The starting design was a 113-residue nanobody (VHH) that sat against the strands and adjoining loops of its target, a bacterial DUF2188 domain-containing protein. All structures and outcomes described here are predictions from a structural model, plausible but not verified by measurement.

Target sequence: MTDKDRHVVPNPNGGWEVKKPGAGRASAHTDTQAQASARAREITANTGGETVVHGRDGRIRQKDTSPKGHDPNPPRDKR

Starting binder sequence: QVQLVESGGGLVQPGRSLRLSCAASGYTGTFFVMAWYRQAPGKQRELVASIFINGATFYADSVKGRFTISRDNGKNTVYLQMNSLKPEDTAVYYCNVDVYSYWGQGTQVTVSS

The predicted pose of the binder on its target:
Amino acid sequence: MTDKDRHVVPNPNGGWEVKKPGAGRASAHTDTQAQASARAREITANTGGETVVHGRDGRIRQKDTSPKGHDPNPPRDKR
Amino acid sequence: QVQLVESGGGLVQPGRSLRLSCAASGYTGTFFVMAWYRQAPGKQRELVASIFINGATFYADSVKGRFTISRDNGKNTVYLQMNSLKPEDTAVYYCNVDVYSYWGQGTQVTVSS
Repeated sequence: MTDKDRHVVPNPNGGWEVKKPGAGRASAHTDTQAQASARAREITANTGGETVVHGRDGRIRQKDTSPKGHDPNPPRDKR
Repeated sequence: QVQLVESGGGLVQPGRSLRLSCAASGYTGTFFVMAWYRQAPGKQRELVASIFINGATFYADSVKGRFTISRDNGKNTVYLQMNSLKPEDTAVYYCNVDVYSYWGQGTQVTVSS
């Protein structure tokens, strides 16, 4: 469901955000994509939703379905 | 089911401008990413520009400084302002949302003397 999922997106002012669908405020702000991805996975481990990681170009780099285990290689920051 | 409708294409002379629009229907939320791709005859479809829900943007090097992507979240609509058009910009332009394989039917842009 949308409330359970988190998206990792670039921040226009620098760094990365963890965003919930439909929310105006970010759930977290980080310096790197890897940090944002880790934070998003912590949240979705608790909610049962998916973590969706976007590259700077908008393309989906990774989707992690929790709580069914973890993909071995999350995306790296591609500044 | 989400439907995407592109418009604004046409035949123009080099140096002129066009503005493309893509309206999404059949979806009540707001897309995280909206994008424009293009495909010229005999070439692979390429990303032109994308815009995130938070305003972050990306442009292909070949269009930076000439093209501007924007979005209207209230209308689920993405725009591409194309200035200083060149013959090499000739292609079918497609919009795409959230990269979940939702694509429009495309609009032809032809830049010719």

Residues are numbered sequentially along each chain, not by an antibody scheme. CDR2 supplied much of the starting interface. Binder F52 lay across target V9, P10, H54, R56 and G58, while binder N54 hydrogen-bonded to target E17 and the backbone of target P10. Binder N54 and A56 met target P12, and binder I53 met target K19. Binder S50 hydrogen-bonded to the backbone of target D57, a residue also touched by the binder's F58 and framework L47. In CDR1, binder F32 rested on target H7, K19 and P21, and binder V33 on target H54 and G58.

A script chose the mutations, all in the binder. Each mutant was built from, and compared with, the best design so far, termed the incumbent.

A56P replaced a CDR2 alanine that touched target P12. The modeled complex suggested that it tightened binding, and the mutant became the incumbent. The proline reached target P10 as well as P12, although binder I53 eased away from target K19. Its ring probably offered more nonpolar surface to the target prolines and may also have stiffened the loop.

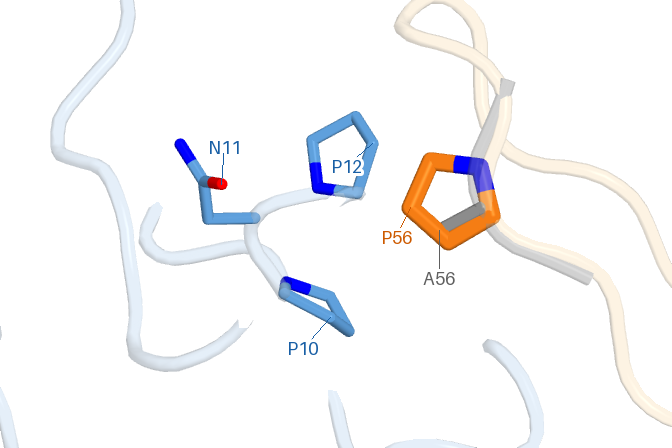
A56P beside target P10, N11 and P12, with the old side chain gray, the new one orange and target residues blue. Here and below, any dashes link polar atoms that lie close in one sampled model; the description keeps to bonds found in a majority of the models.

F52H/N54L changed the ring lying across target V9, P10, H54, R56 and G58, and the asparagine bonded to target P10 and E17. The pair was flagged for a large predicted affinity loss and was discarded. The mutant could not be placed reliably on the target. A more polar ring on a largely nonpolar patch, the loss of the amide's hydrogen bonds, or both could have been responsible.

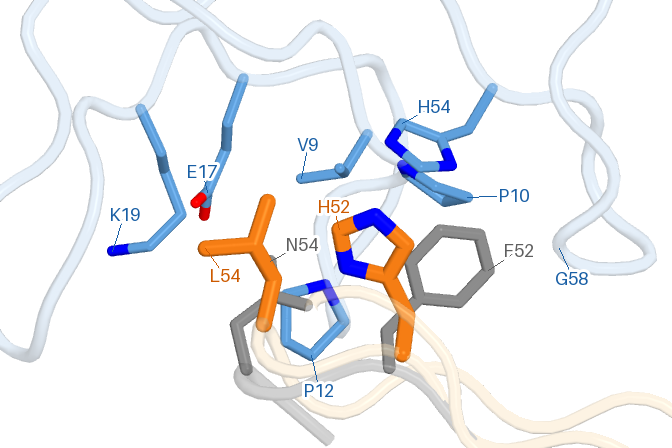
F52H/N54L laid onto the earlier design's pose, near target V9, P10, E17 and H54.

Y27F/I53L altered a CDR1 tyrosine with no persistent target contact and an isoleucine that grazed target K19. It was predicted to be a large loss for binding, and the incumbent stayed. No dependable binding geometry emerged. The sparse contacts of the original residues did not explain so large an effect from such conservative mutations.

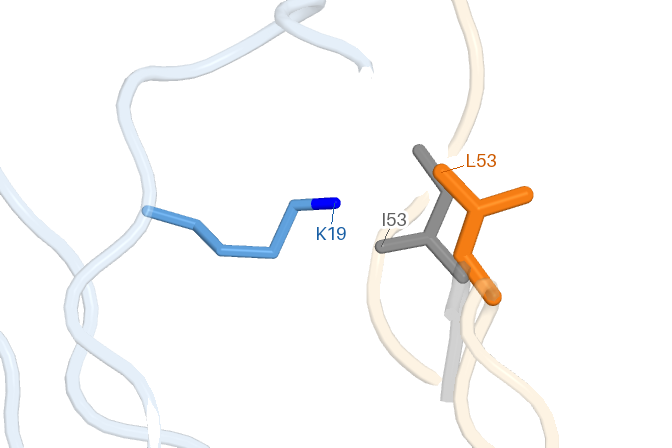
I53L beside target K19.

F58V shortened the CDR2 side chain that rested on target D57. The binder's computed hold on the target became far looser, and F58 was retained. The model found no convincing placement. A small, branched valine presumably could not cover the target loop as the flat aromatic ring had.

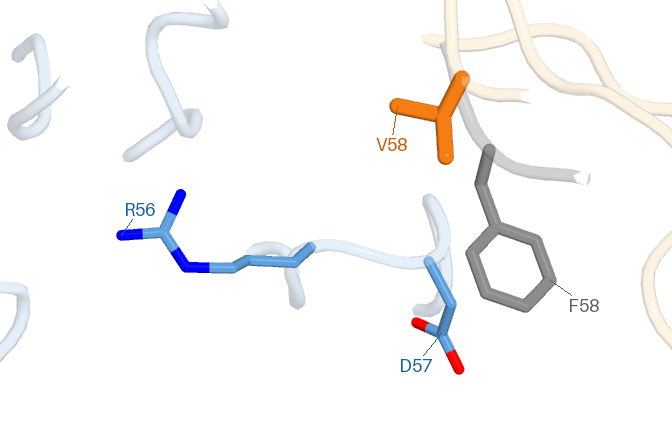
F58V beside target R56 and D57.

N54T/D98G replaced the asparagine that bonded to target P10 and E17 and leaned on target K19, along with a CDR3 aspartate that brushed target I60. The pair made for a worse predicted binder and was dropped. Binder T54 kept the backbone bond and the lysine contact but lost the bond to target E17. Binder G98 still skimmed target I60, against which binder V99 now settled. Threonine may have been too short to reach the glutamate, although D98G could also have contributed.

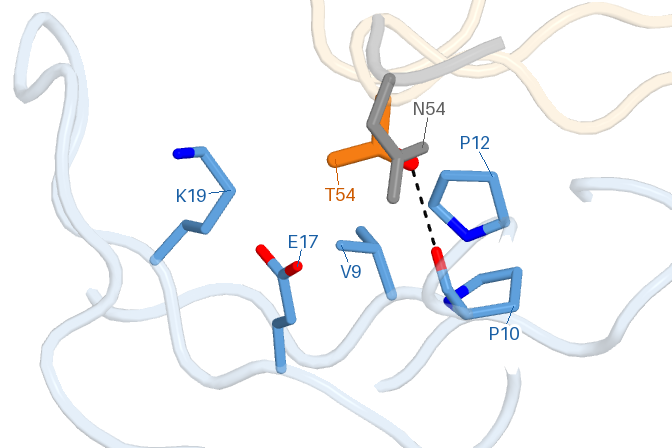
N54T near target P10, E17 and K19, with the old binder laid onto the new pose.

Y27F/F52S changed the tyrosine that lacked a stable target partner and the phenylalanine spanning target V9, P10, H54, R56 and G58. Modeling suggested that it greatly loosened binding, and it was not kept. The binder's position was left uncertain. Removing the central ring was the likelier cause, but Y27F had also been present in an earlier large loss and could not be cleared.

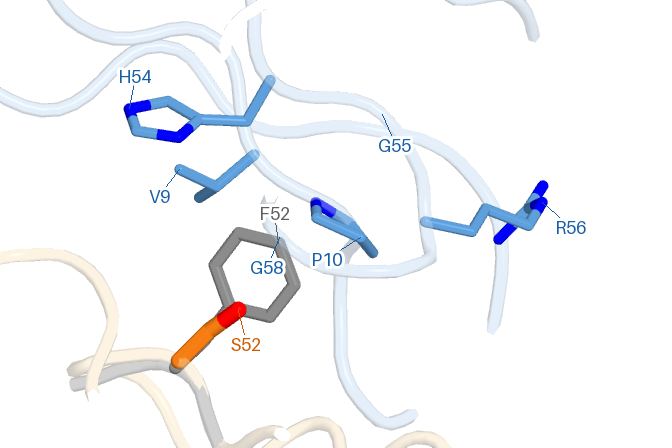
F52S laid onto the earlier design's pose, near target V9, P10, H54, R56 and G58.

F32L exchanged the CDR1 ring on target H7, K19 and P21 for an aliphatic side chain. The prediction flagged an affinity loss, and the incumbent was unchanged. Leucine retained target H7 and P21 but not K19, while binder I53 gained contact with target G22 and A23. Leucine probably gave up part of the ring's packing without finding a new partner of its own.

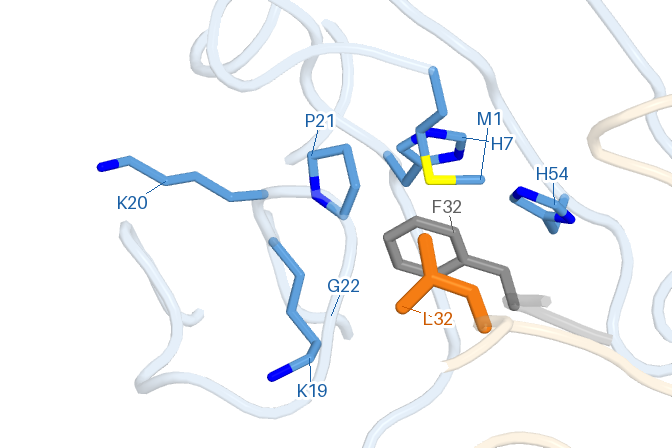
F32L among target H7, K19, P21 and H54.

F32Q/Y100G put an amide in place of the same ring on target H7, K19 and P21, and removed a CDR3 tyrosine that had no lasting target contact. It was computed to be a large loss for binding and was rejected. No trustworthy complex was obtained. Glutamine may have been too polar for this packing site, or glycine may have made CDR3 too flexible.

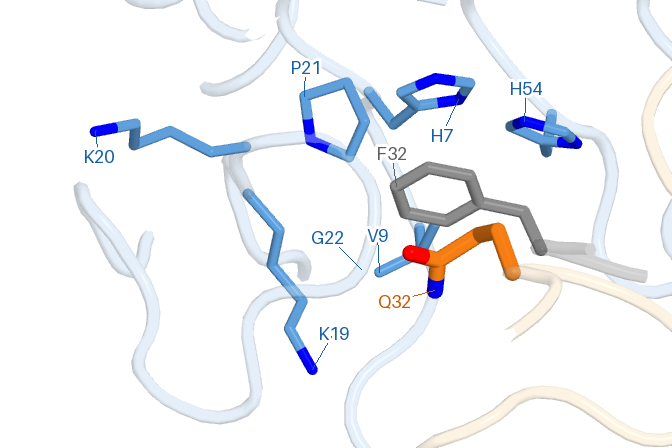
F32Q among target H7, K19, P21 and H54.

P56S replaced the proline nestled against target P10 and P12. The predicted hold on the target was much looser, so the proline stayed. The mutant had no well-defined bound position. Because alanine had supported a complex in the starting design, loss of the ring seemed an incomplete explanation, and a hydroxyl may have been unwelcome beside the nonpolar target prolines.

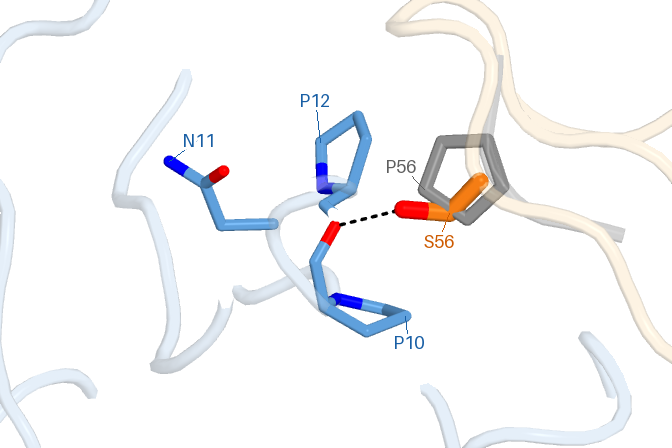
P56S beside target P10, N11 and P12.

S50V replaced the serine that hydrogen-bonded to the backbone of target D57. In the model it made for a far worse binder, and it was set aside. Its contacts could not be assigned with confidence. Valine has no side-chain group able to form that bond, and its extra bulk may also have crowded the target loop.

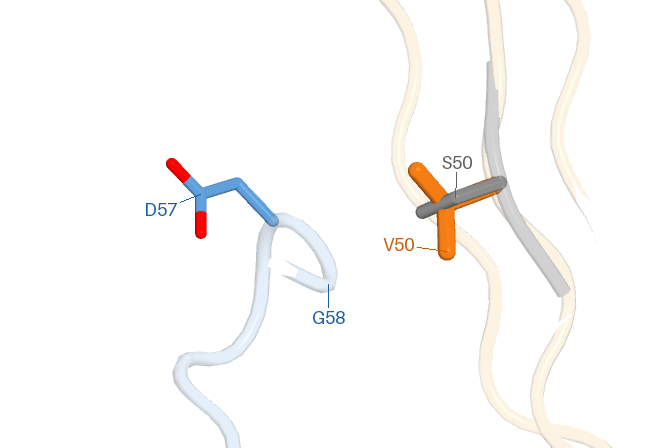
S50V beside target D57 and G58.

F32N/F52I changed both the ring on target H7, K19 and P21 and the ring on target V9, P10, H54, R56 and G58. Modeling indicated much looser binding than for the incumbent, which was retained. No reliable arrangement of the chains was found. Losing both aromatic surfaces probably removed much of the interface's packing, though the share due to each was unknown.

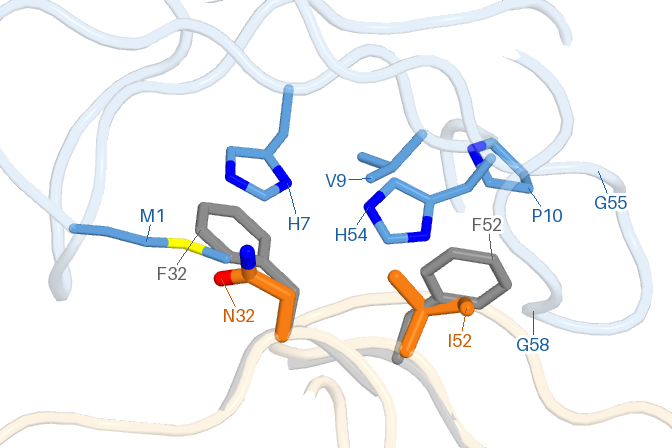
F32N/F52I laid onto the earlier design's pose, near target H7, V9, P10, H54 and G58.

T30S/F32I altered a CDR1 threonine without a regular target contact and the phenylalanine on target H7, K19 and P21. It was flagged for a predicted affinity gain and became the incumbent, with A56P carried along. Binder S30 lightly brushed target M1 and G22. Binder I32 kept target H7 and traded K19 and P21 for target H54. Unlike leucine, isoleucine had found a new partner, perhaps because it branches closer to the backbone, but its effect was not separated from that of T30S.

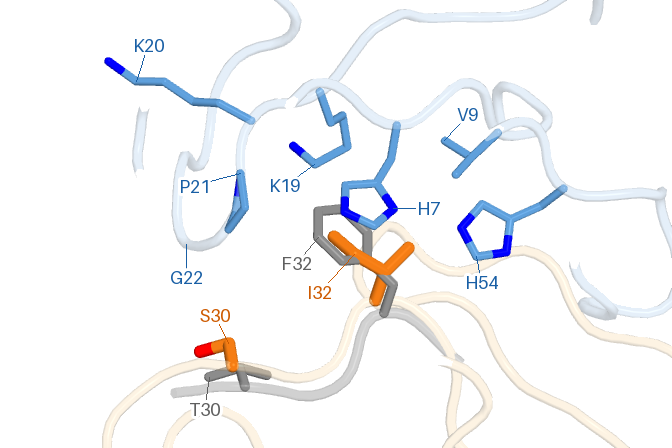
T30S/F32I near target H7, K19, P21, G22 and H54.

F58W enlarged the aromatic side chain lying against target D57. It was predicted to be roughly binding-neutral and was not adopted. Tryptophan touched target R56 as well as D57, and binder Y100 came to rest on target M1. Together with F58V, this suggested that the site needed a broad side chain but gained little from a larger ring.

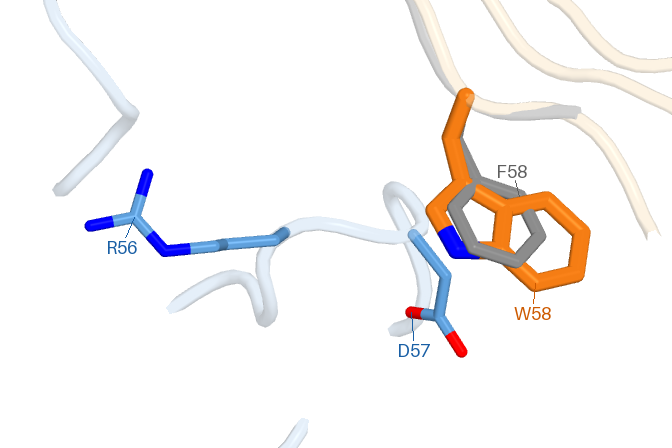
F58W beside target R56 and D57.

Y27F/I53R changed a tyrosine that now grazed target M1 and an isoleucine in marginal contact with target K19. The modeled hold became far looser, and neither mutation was kept. The bound geometry was unresolved. Arginine may have been repelled by the target lysine. However, all three mutants containing Y27F had fared very poorly, so the missing tyrosine hydroxyl was also a candidate.

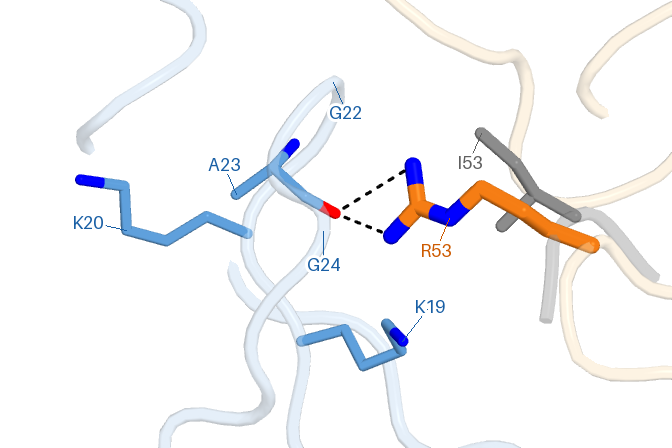
I53R near target K19, K20, G22 and A23.

N54I replaced the amide that hydrogen-bonded to target E17 and the backbone of target P10. It made for a far worse predicted binder, and the asparagine remained. The model gave no credible docking. This single mutation supported the inference that the position needed a hydrogen-bonding side chain, in line with the milder loss for the threonine-containing mutant, which had preserved the backbone bond.

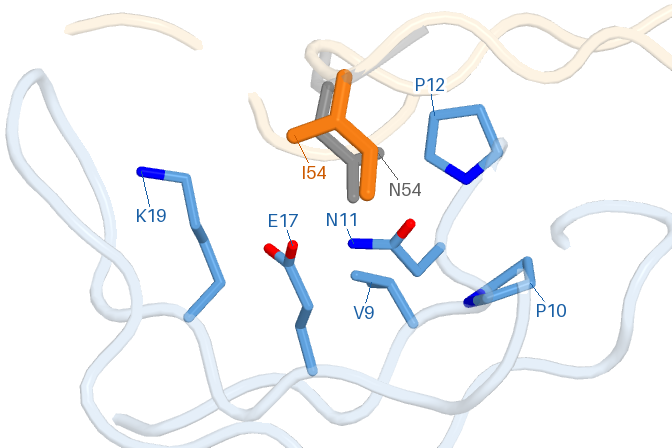
N54I near target P10, P12, E17 and K19.

G29S/Y100D altered a CDR1 glycine and a CDR3 tyrosine, neither in sustained contact with the target. The modeled complex suggested tighter binding, and both mutations entered the incumbent. Binder S29 just reached target G22, binder D100 had no stable partner, and binder I53 settled against target G22 and A23. The contacts did not readily explain the gain, since the same isoleucine contacts had accompanied the loss with F32L. Loop shape or overall charge may have mattered.

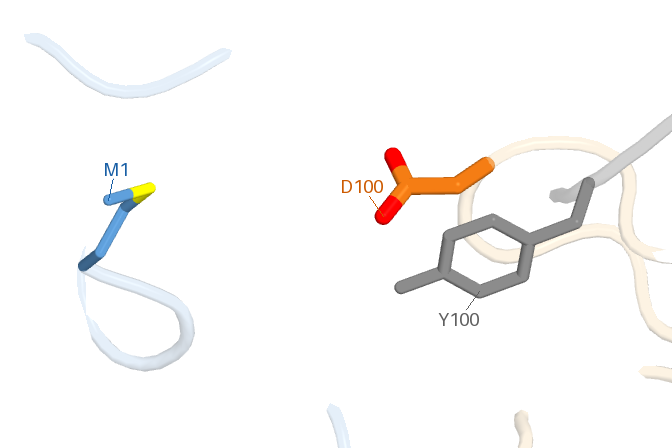
Y100D shown with target M1.

I53V/D98Y trimmed the isoleucine lying on target K19, G22 and A23, and replaced an aspartate that only skimmed target H54 and I60. The prediction flagged an affinity gain, and this mutant became the incumbent. Binder V53 kept just a glancing contact with target K19, whereas binder Y98 lay against target G58 and R59. A tyrosine ring suits the exposed backbone of a glycine and the long side chain of an arginine. That packing plausibly helped, although neither mutation was tested alone.

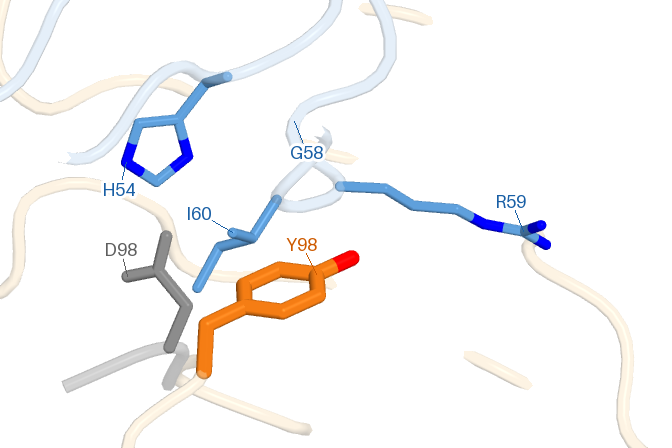
D98Y near target H54, G58, R59 and I60.

S30W/F52W placed tryptophans at a serine that brushed target G22 and at the phenylalanine covering target V9, P10, H54, R56 and G58. It was a large predicted loss for binding and was not carried forward. No secure placement resulted. The central site may have been too tight for an indole, or the added bulk in CDR1 may have obstructed the approach.

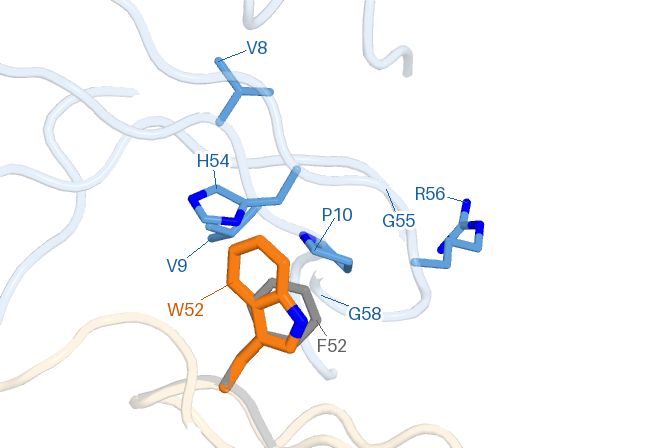
F52W laid onto the earlier design's pose, near target V9, P10, H54, R56 and G58.

V53L/P56T changed the valine grazing target K19 and the proline against target P10 and P12. The computed hold on the target was much looser, and the incumbent stood. Binder L53 scarcely reached target A23, binder T56 kept target P10 but lost P12, and binder I32 lost target H54. As with serine, a hydroxyl-bearing residue probably fitted the target prolines poorly, though leucine at binder position 53 had also featured in an earlier large loss.

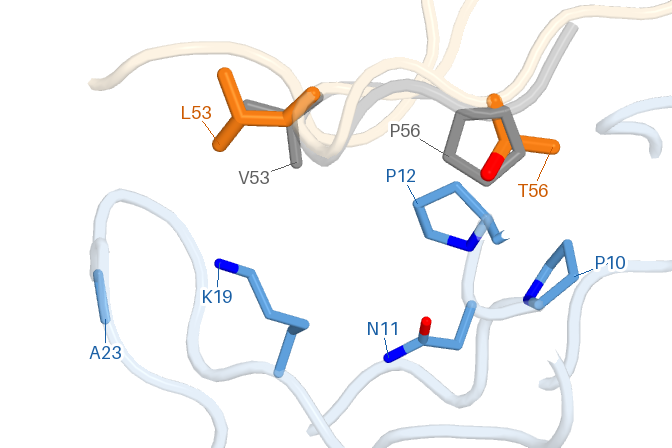
V53L/P56T near target P10, P12, K19 and A23.

The best design overall was G29S/T30S/F32I/I53V/A56P/D98Y/Y100D. It was predicted to bind far better than the starting design, and its interface was modeled with confidence.

Final binder sequence: QVQLVESGGGLVQPGRSLRLSCAASGYTSSFIVMAWYRQAPGKQRELVASIFVNGPTFYADSVKGRFTISRDNGKNTVYLQMNSLKPEDTAVYYCNVYVDSYWGQGTQVTVSS

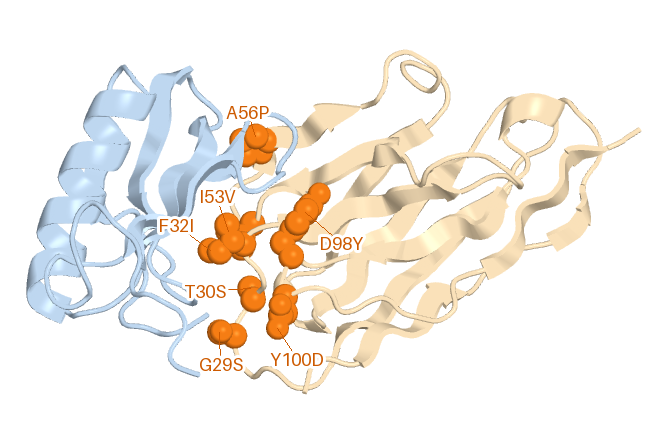
The whole final complex, with the target pale blue, the binder pale orange and side chains that differ from the start as orange spheres.

The predictions favored an interface centered on CDR2 and spanning the target's V9–P12 and H54–R59 segments. At its core, binder F52 covered target V9, P10, H54, R56 and G58. Every replacement fared much worse, though each came with a second mutation. Single mutations gave firmer support for small hydrogen-bonding residues: binder S50 for the backbone of target D57, and binder N54 for target P10 and E17. They also favored proline at binder position 56, against target P10 and P12, and an aromatic ring at binder position 58, over target D57.

Around this core, the favored design placed binder I32 against target H7 and H54, and binder Y98 against target G58 and R59. Both arrived in paired mutations, as did the peripheral binder residues S29, S30, V53 and D100, so their individual contributions remained uncertain. Binder V33 and L47 also contacted the target but were never varied. The predictions argued against nonpolar replacements at binder positions 50 and 54, hydroxyl-bearing residues at 56 and a small side chain at 58. More tentatively, they disfavored polar residues at 32, leucine or arginine at 53, Y27F and any departure from phenylalanine at 52.